The target is a DUF3870 domain-containing protein from Brevibacillus, and the sequence here may be just one domain of it. Its binding site is made mostly of strands, with adjoining loops and part of a helix.

Target sequence: MGNHTILTAGFAQIPKGTTLYEVSPIVGCVLIIDKEHDVICDASFTFVMEKTNEFLASLLLGKSVAQGMKEITPVVSERFLGPGQGAVLQAIRAAVDRYLESKT

The starting design is a 92-residue minibinder: SEDDKPPAGFRSAEEFFDAVDAGEPRALRAVVRYAREFAARHGEFRPAVRKFSPAMIIFVVRLVVQWAKRNGLDLSAGEYMRIVLTLLSPPQ

Structure prediction before any mutation:
């Protein structure tokens, strides 16, 4: 059973001056990635509302990270509208970058 | 070694991290303290422990435990902490 997956994480600050910041100033993203195919197998986010976390995860499952954010940015930009979008993208990017650095 | 020693009140790394994953209050308090003590011995992790709330530390621990179990990994306490604290630290 094995080490076919890797766990990575990224965190970003929610913009100050938003209501979202006052509830939770940092958003976190944890990804589980298939090392063989560079594909996201699972995703978890730190929003208070579980439906938000589930929706974001649904956008990422099955996406490739082999070319960085290429498959992720369009999906999040078009389908996750709101004041936290930028922070979400930053958190995901940090997790993806950490993964890609680990592959050398 | 100190890195592999479970906190007082727990007999093994498995018992301790299972209790953290289950949300048991004693284990949740203990894991935050354990992470802080680990960072004291391994200074590269001090910024992560200072930056993130106990709740965020616990969140990452629980996900790492769940991931390790799904993959059949038998990790020591030190191995769990290194993974958790690395994830909370900036990438190299």
């Amino acid at each position: 059973m094995g080490n076919h997956t890797i766990l990575t994480a990224g965190f970003a600050q929610i913009p100050k001056g938003t209501t979202l910041y006052e509830v939770s100033p940092i958003v976190g993203c944890v990804l589980i990635i298939d090392k063989e195919h560079d594909v996201i197998c699972d995703a978890s986010f730190t929003f208070v509302m579980e439906k938000t976390n589930e929706f974001l995860a649904s956008l990422l499952l099955g996406k490739s990270v082999a070319q960085g954010m290429k498959e992720i940015t369009p999906v999040v930009s078009e389908r996750f509208l709101g004041p936290g979008q930028g922070a979400v993208l930053q958190a995901i990017r940090a997790a993806v970058d950490r993964y890609l650095e680990s592959k050398t | 070694s100190e890195d592999d020693k479970p906190p007082a009140g727990f007999r093994s790394a498995e018992e301790f991290f299972d209790a953290v994953d289950a949300g048991e209050p004693r284990a949740l308090r203990a894991v935050v303290r354990y992470a802080r003590e680990f960072a004291a011995r391994h200074g590269e992790f001090r910024p992560a422990v200072r930056k993130f709330s106990p709740a965020m530390i616990i969140f990452v621990v629980r996900l790492v435990v769940q991931w390790a179990k799904r993959n059949g990994l038998d990790l020591s306490a030190g191995e769990y902490m290194r993974i958790v604290l690395t994830l909370l630290s900036p990438p190299q």

All structures here come from a model, and the effects on binding are computed from them rather than measured. Each trial alters the current lead, meaning the best design so far.

## Trial 1: Leu63Val and Leu87Phe

How do Leu63Val and Leu87Phe together look for binding? Poor; predicted binding deteriorates, and the starting design stays.

In the binder, Leu63 on helix 4 rests against target Val30. Leu87 on helix 5 lies across target Leu7, Thr8 and Ala9, with a backbone hydrogen bond to Arg98. The variant cannot be placed reliably on the target. A rigid ring may fit badly at 87, but this trial cannot separate the two changes.

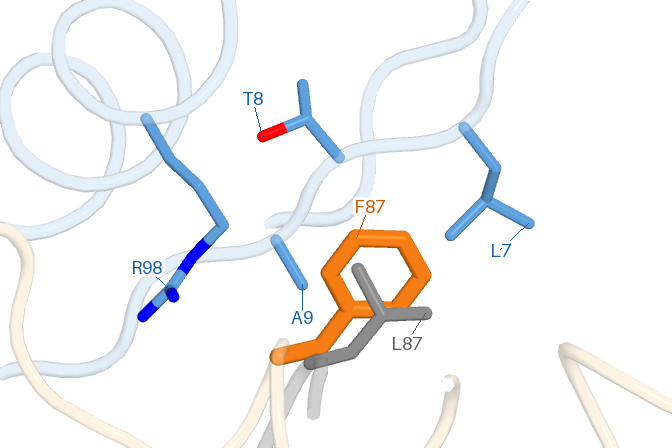
Leu87Phe is shown with target Leu7, Thr8, Ala9 and Arg98, with the old side chain gray, the new one orange and target residues blue. Here and below, any dashes link polar atoms that lie close in one sampled model; the text goes by what most predictions agree on, which may be fewer bonds.

## Trial 2: Val64Thr

Should I expect Val64Thr to leave binding intact, or alter it? Expect it to alter binding much for the better. This variant becomes the current lead.

Both side chains touch target Leu7 from helix 4, and threonine keeps valine's branched shape while swapping a methyl for a hydroxyl. Elsewhere, binder Phe59 gains contact with target Ser44 and Phe45, which suggests that the helix settles more snugly.

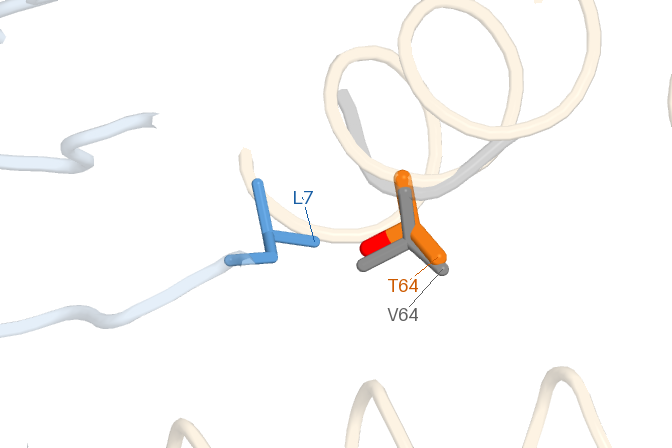
Val64Thr is shown beside target Leu7.

## Trial 3: Phe59Tyr

Could you say whether Phe59Tyr is a favourable change for binding? No, it is predicted to be highly unfavourable, and it is dropped.

Phe59, on helix 4, nestles against target Val30, Ser44, Phe45 and Thr46, whereas tyrosine keeps only Thr46. Binder Met56 also loses target Ile26, and binder Leu63 loses Ser44. The patch may have no room for the added hydroxyl.

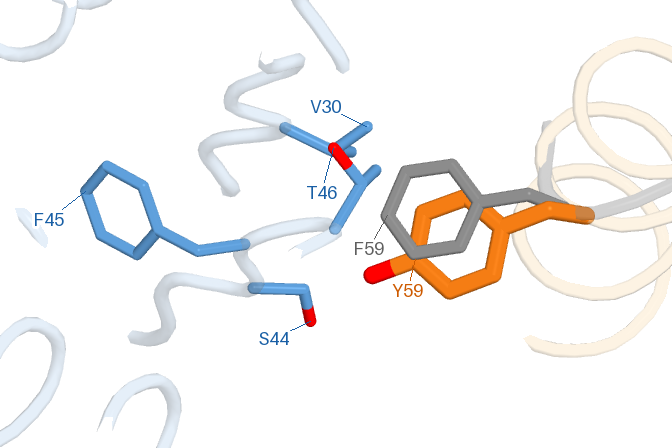
Phe59Tyr is shown with target Val30, Ser44, Phe45 and Thr46.

## Trial 4: Ile83Trp

Does the Ile83Trp variant show enhanced predicted affinity over the current lead? No, greatly diminished, so Ile83 stays.

From helix 5, isoleucine only grazes target Leu7. Tryptophan presses against both Ile6 and Leu7, and binder Trp67 also reaches Ile6. These added contacts do not explain the loss, though the bulky ring may strain the fit.

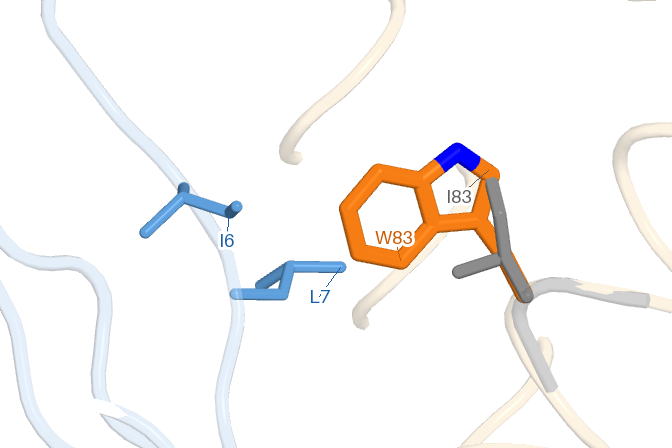
Ile83Trp is shown with target Ile6 and Leu7.

## Trial 5: Trp67Phe and Arg70Lys

Do Trp67Phe and Arg70Lys weaken or strengthen the association with the target? They weaken it sharply in the prediction, and neither is kept.

Both sit on helix 4. Trp67 hydrogen-bonds to target Thr5 and lies against Leu7 and Ile32, while Arg70 forms a salt bridge with target Asp42. The variant has no dependable bound structure. Lysine keeps the positive charge, but phenylalanine is smaller than tryptophan and lacks its ring NH, making it the likelier cause.

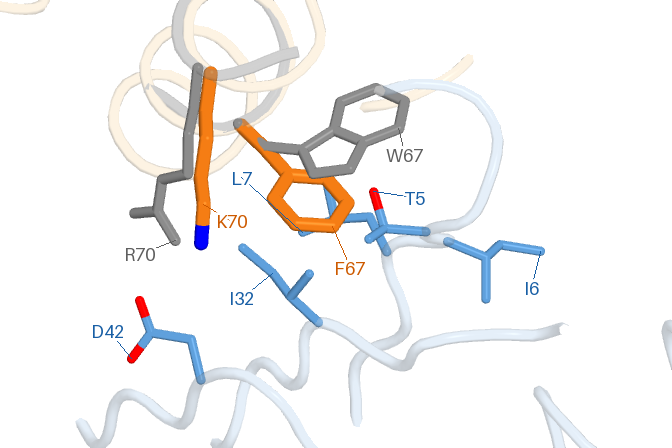
Trp67Phe and Arg70Lys are laid onto the earlier design's pose, with target Thr5, Ile6, Leu7, Ile32 and Asp42.

## Trial 6: Ser89Glu

How does Ser89Glu look for binding? Very poor; computed binding deteriorates steeply, so Ser89 remains.

Ser89, in the loop after helix 5, has a backbone hydrogen bond with target Arg98. Glutamate might seem a natural partner for arginine, yet the model finds no convincing placement for this variant. Perhaps the small serine suits the loop shape that the bond requires.

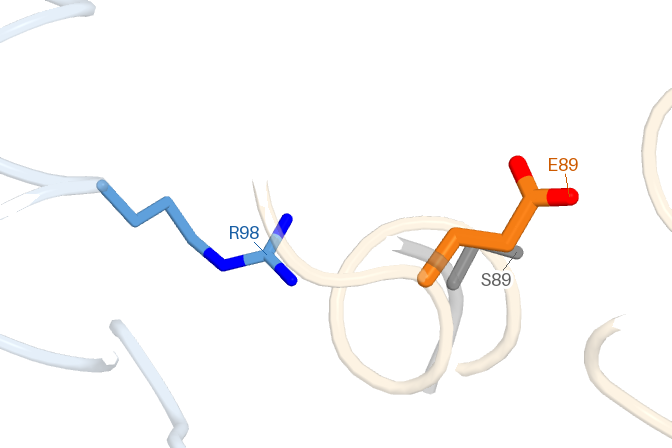
Ser89Glu is shown beside target Arg98.

## Trial 7: Leu87Ile

Should I expect Leu87Ile to leave binding as it is? No, expect it to become much worse. The current lead keeps leucine.

Leu87 covers target Leu7, Thr8 and Ala9 and has a backbone hydrogen bond with Arg98. With isoleucine, the binder's position is uncertain. The two residues match in size, so branching nearer the backbone probably disturbs the packing or helix 5 itself.

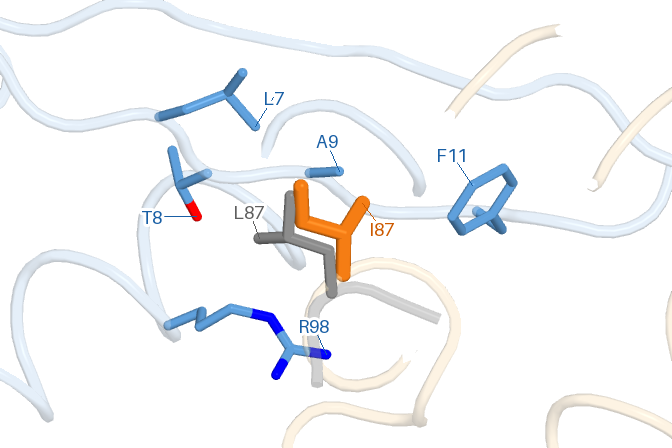
Leu87Ile is shown with target Leu7, Thr8, Ala9, Phe11 and Arg98.

## Trial 8: Phe52Arg

Would Phe52Arg be a favourable change for binding? No, it is modelled as strongly unfavourable and is set aside.

From a binder loop, Phe52 meets target Phe11 and Ile26. Arginine still reaches Phe11 but loses Ile26. A flexible, charged side chain is presumably a poor cover for this hydrophobic patch.

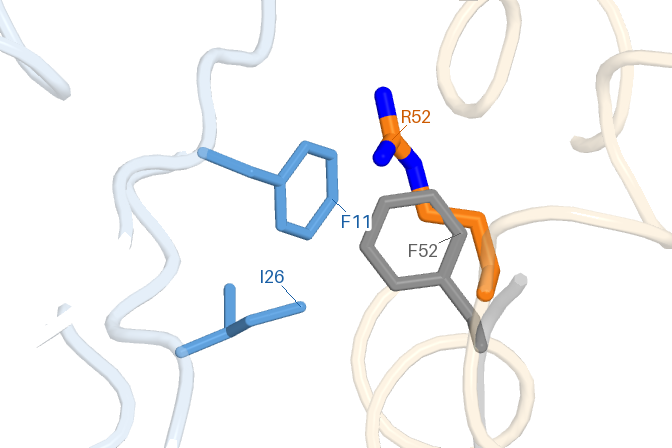
Phe52Arg is shown with target Phe11 and Ile26.

## Trial 9: Leu88Lys

Does Leu88Lys enhance affinity over the current lead? No, predicted affinity is severely diminished, and Leu88 stays.

Leu88, on helix 5, leans on target Phe11. The lysine variant yields no trustworthy arrangement of the complex. A plausible reason is the cost of burying a charge at a nonpolar contact.

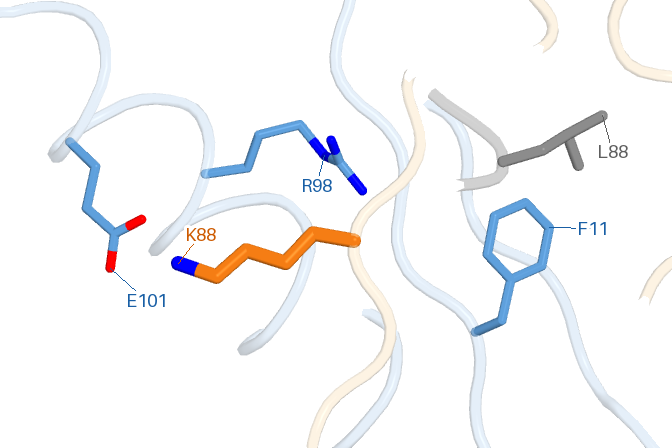
Leu88Lys is laid onto the earlier design's pose, with target Phe11, Arg98 and Glu101.

## Trial 10: Asn71Glu

Does Asn71Glu weaken or strengthen the association? It strengthens the modelled association, and it joins Val64Thr in the current lead.

Asn71, on helix 4, touches target Gly2 and hydrogen-bonds to Thr5. Glutamate leaves Gly2, keeps the Thr5 bond, rests against that residue and adds a hydrogen bond to the backbone of His4. Its longer reach and charged acceptor group likely help. Meanwhile, binder Arg70 gains target Ile32, and binder Met56 loses Ile26.

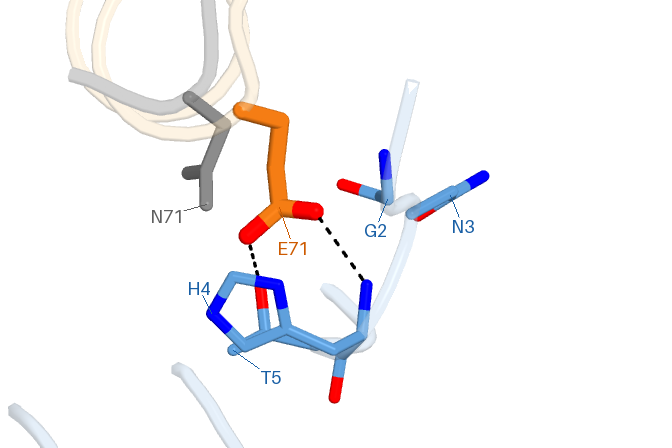
Asn71Glu is shown with target Gly2, Asn3, His4 and Thr5.

## Trial 11: Val84Ala

How does Val84Ala look for binding? Unremarkable, with predicted binding about the same, so valine stays.

Neither side chain holds a lasting contact with the target from this helix 5 position, which may be why trimming it matters little.

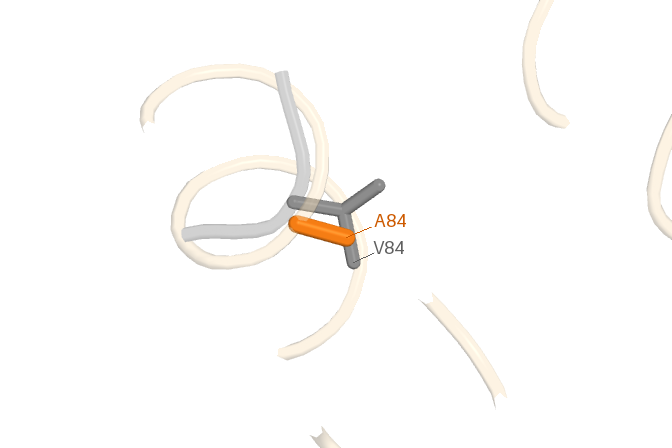
Val84Ala is shown, with no target residue near enough to draw.

## Trial 12: Trp67Val

Should I expect Trp67Val to preserve binding, or shift it? Expect a large shift for the worse. Trp67 is retained.

Valine cannot supply tryptophan's side-chain hydrogen bond to target Thr5, and it offers far less surface to Leu7 and Ile32. No reliable complex emerges. Together with trial 5, this suggests that the position needs the large ring, its NH, or both.

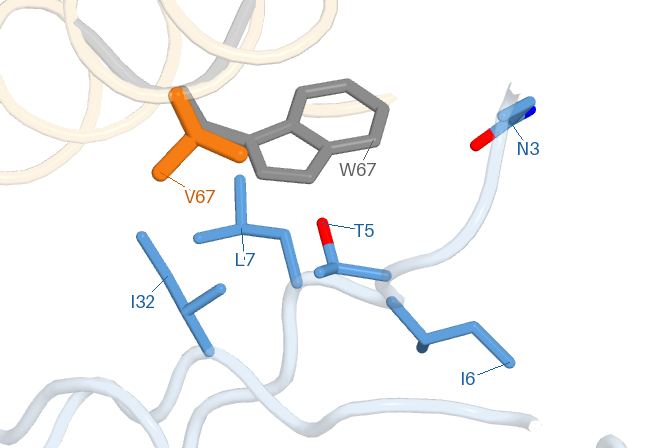
Trp67Val is laid onto the earlier design's pose, with target Asn3, Thr5, Ile6, Leu7 and Ile32.

## Trial 13: Arg70Ile

Could you say whether Arg70Ile is favourable for binding? It is predicted to be about neutral, and the current lead is unchanged.

Arg70 lies against target Ile32 and pairs with Asp42, whereas isoleucine merely brushes Gly2 and Ile32. Binder Met56 gains target Ile26 and Gly28. Either the salt bridge contributes little, or those gains may offset its loss.

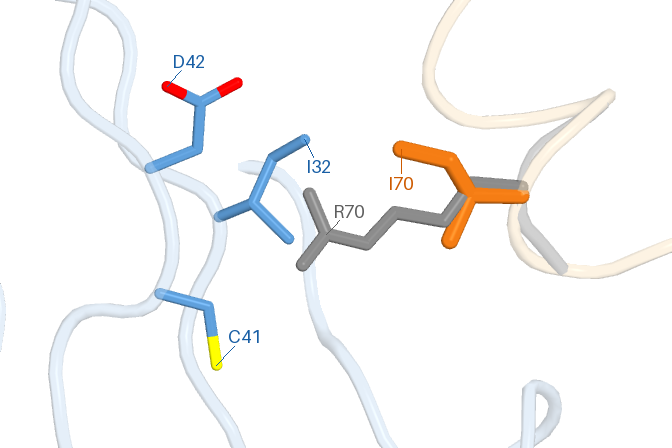
Arg70Ile is shown with target Ile32, Cys41 and Asp42.

## Trial 14: Leu63Ser and Leu88Met

Does the variant with Leu63Ser and Leu88Met show enhanced affinity over the current lead? Yes, computed affinity is enhanced, and both changes are carried forward.

At binder position 63, serine keeps leucine's contact with target Val30 but gives up Ser44. At 88, methionine sits against target Phe11 as leucine does, and unlike lysine it is uncharged. Binder Met56 gains target Ile26 and Gly28, although it also does so in trial 13 without a net benefit. The contacts leave the improvement unexplained, and neither change can be credited alone.

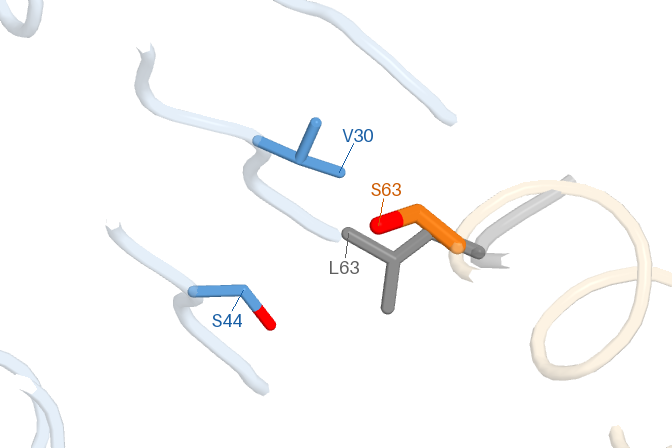
Leu63Ser is shown with target Val30 and Ser44.

## Trial 15: Pro91Asp

Does Pro91Asp weaken or strengthen the association? It weakens the predicted association, so proline stays.

In the binder's tail, Pro91 lightly skims target Arg98 and Glu101, while aspartate makes no persistent contact. Such faint contacts explain little, but proline's rigidity may help to steady the tail.

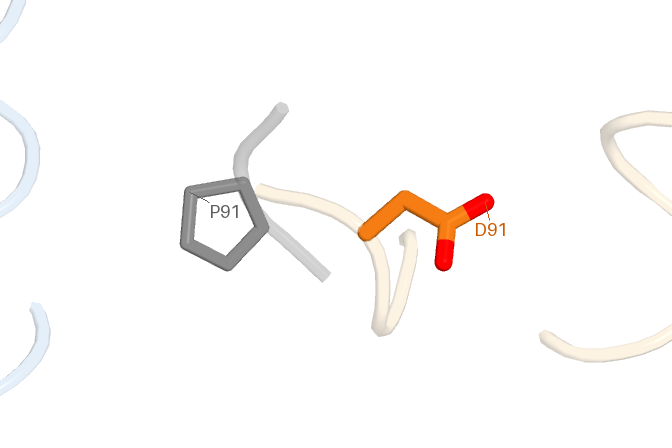
Pro91Asp is shown with the old binder laid onto the new pose, and no target residue is near enough to draw.

## Trial 16: Leu73Ala

How does Leu73Ala look for binding? Unremarkable; modelled binding is essentially unchanged, and the change is not adopted.

Neither leucine nor alanine consistently touches the target from this binder loop, so the position appears to add little to the interface.

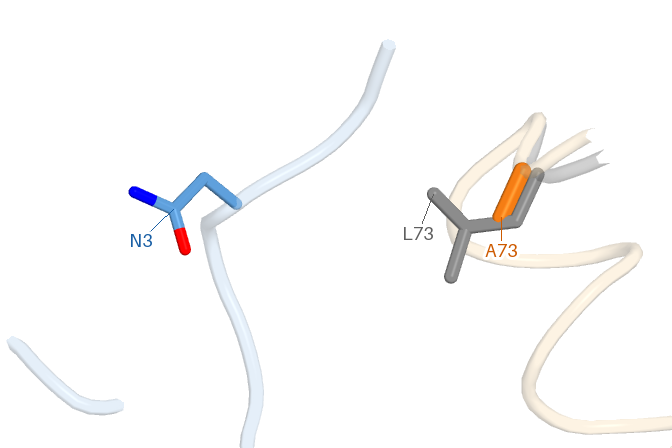
Leu73Ala is shown with target Asn3.

## The design and its interface

Which design ranks best overall? The trial 14 variant, which carries Leu63Ser, Val64Thr, Asn71Glu and Leu88Met. It is predicted to bind far better than the start, and its interface is modelled with confidence.

Its sequence: SEDDKPPAGFRSAEEFFDAVDAGEPRALRAVVRYAREFAARHGEFRPAVRKFSPAMIIFVVRSTVQWAKREGLDLSAGEYMRIVLTLMSPPQ

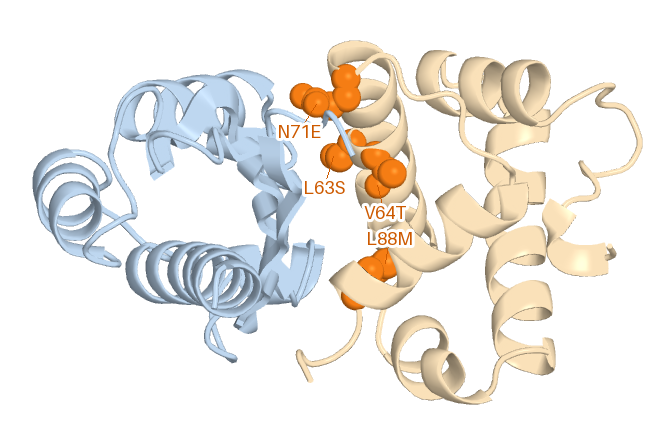
The whole final complex is shown with the target pale blue, the binder pale orange and the side chains that differ from the start as orange spheres.

What does this target want from a binder? The predictions favour closely fitted, largely nonpolar packing. Binder Phe52, Met56, Val60 and Met88 gather around target Phe11, while binder Phe59 covers target Val30 and Ser44 to Thr46. Binder position 87 prefers leucine against target Leu7 to Ala9, and position 67 prefers tryptophan, which both packs and hydrogen-bonds to target Thr5.

They also favour polar groups in particular places on the binder: threonine at 64 beside target Leu7, glutamate at 71 by target His4 and Thr5, and backbone hydrogen bonds linking Thr86, Leu87 and Ser89 to target Arg98. Serine at 63 is supported only in combination with Met88. Binder positions 70, 73 and 84 each tolerate the single change tried there.

The predictions argue against positive charge at binder positions 52 and 88, acidic residues at 89 and 91, an added hydroxyl at 59, a bulky ring at 83, a smaller side chain at 67, and even the shift from leucine to isoleucine at 87.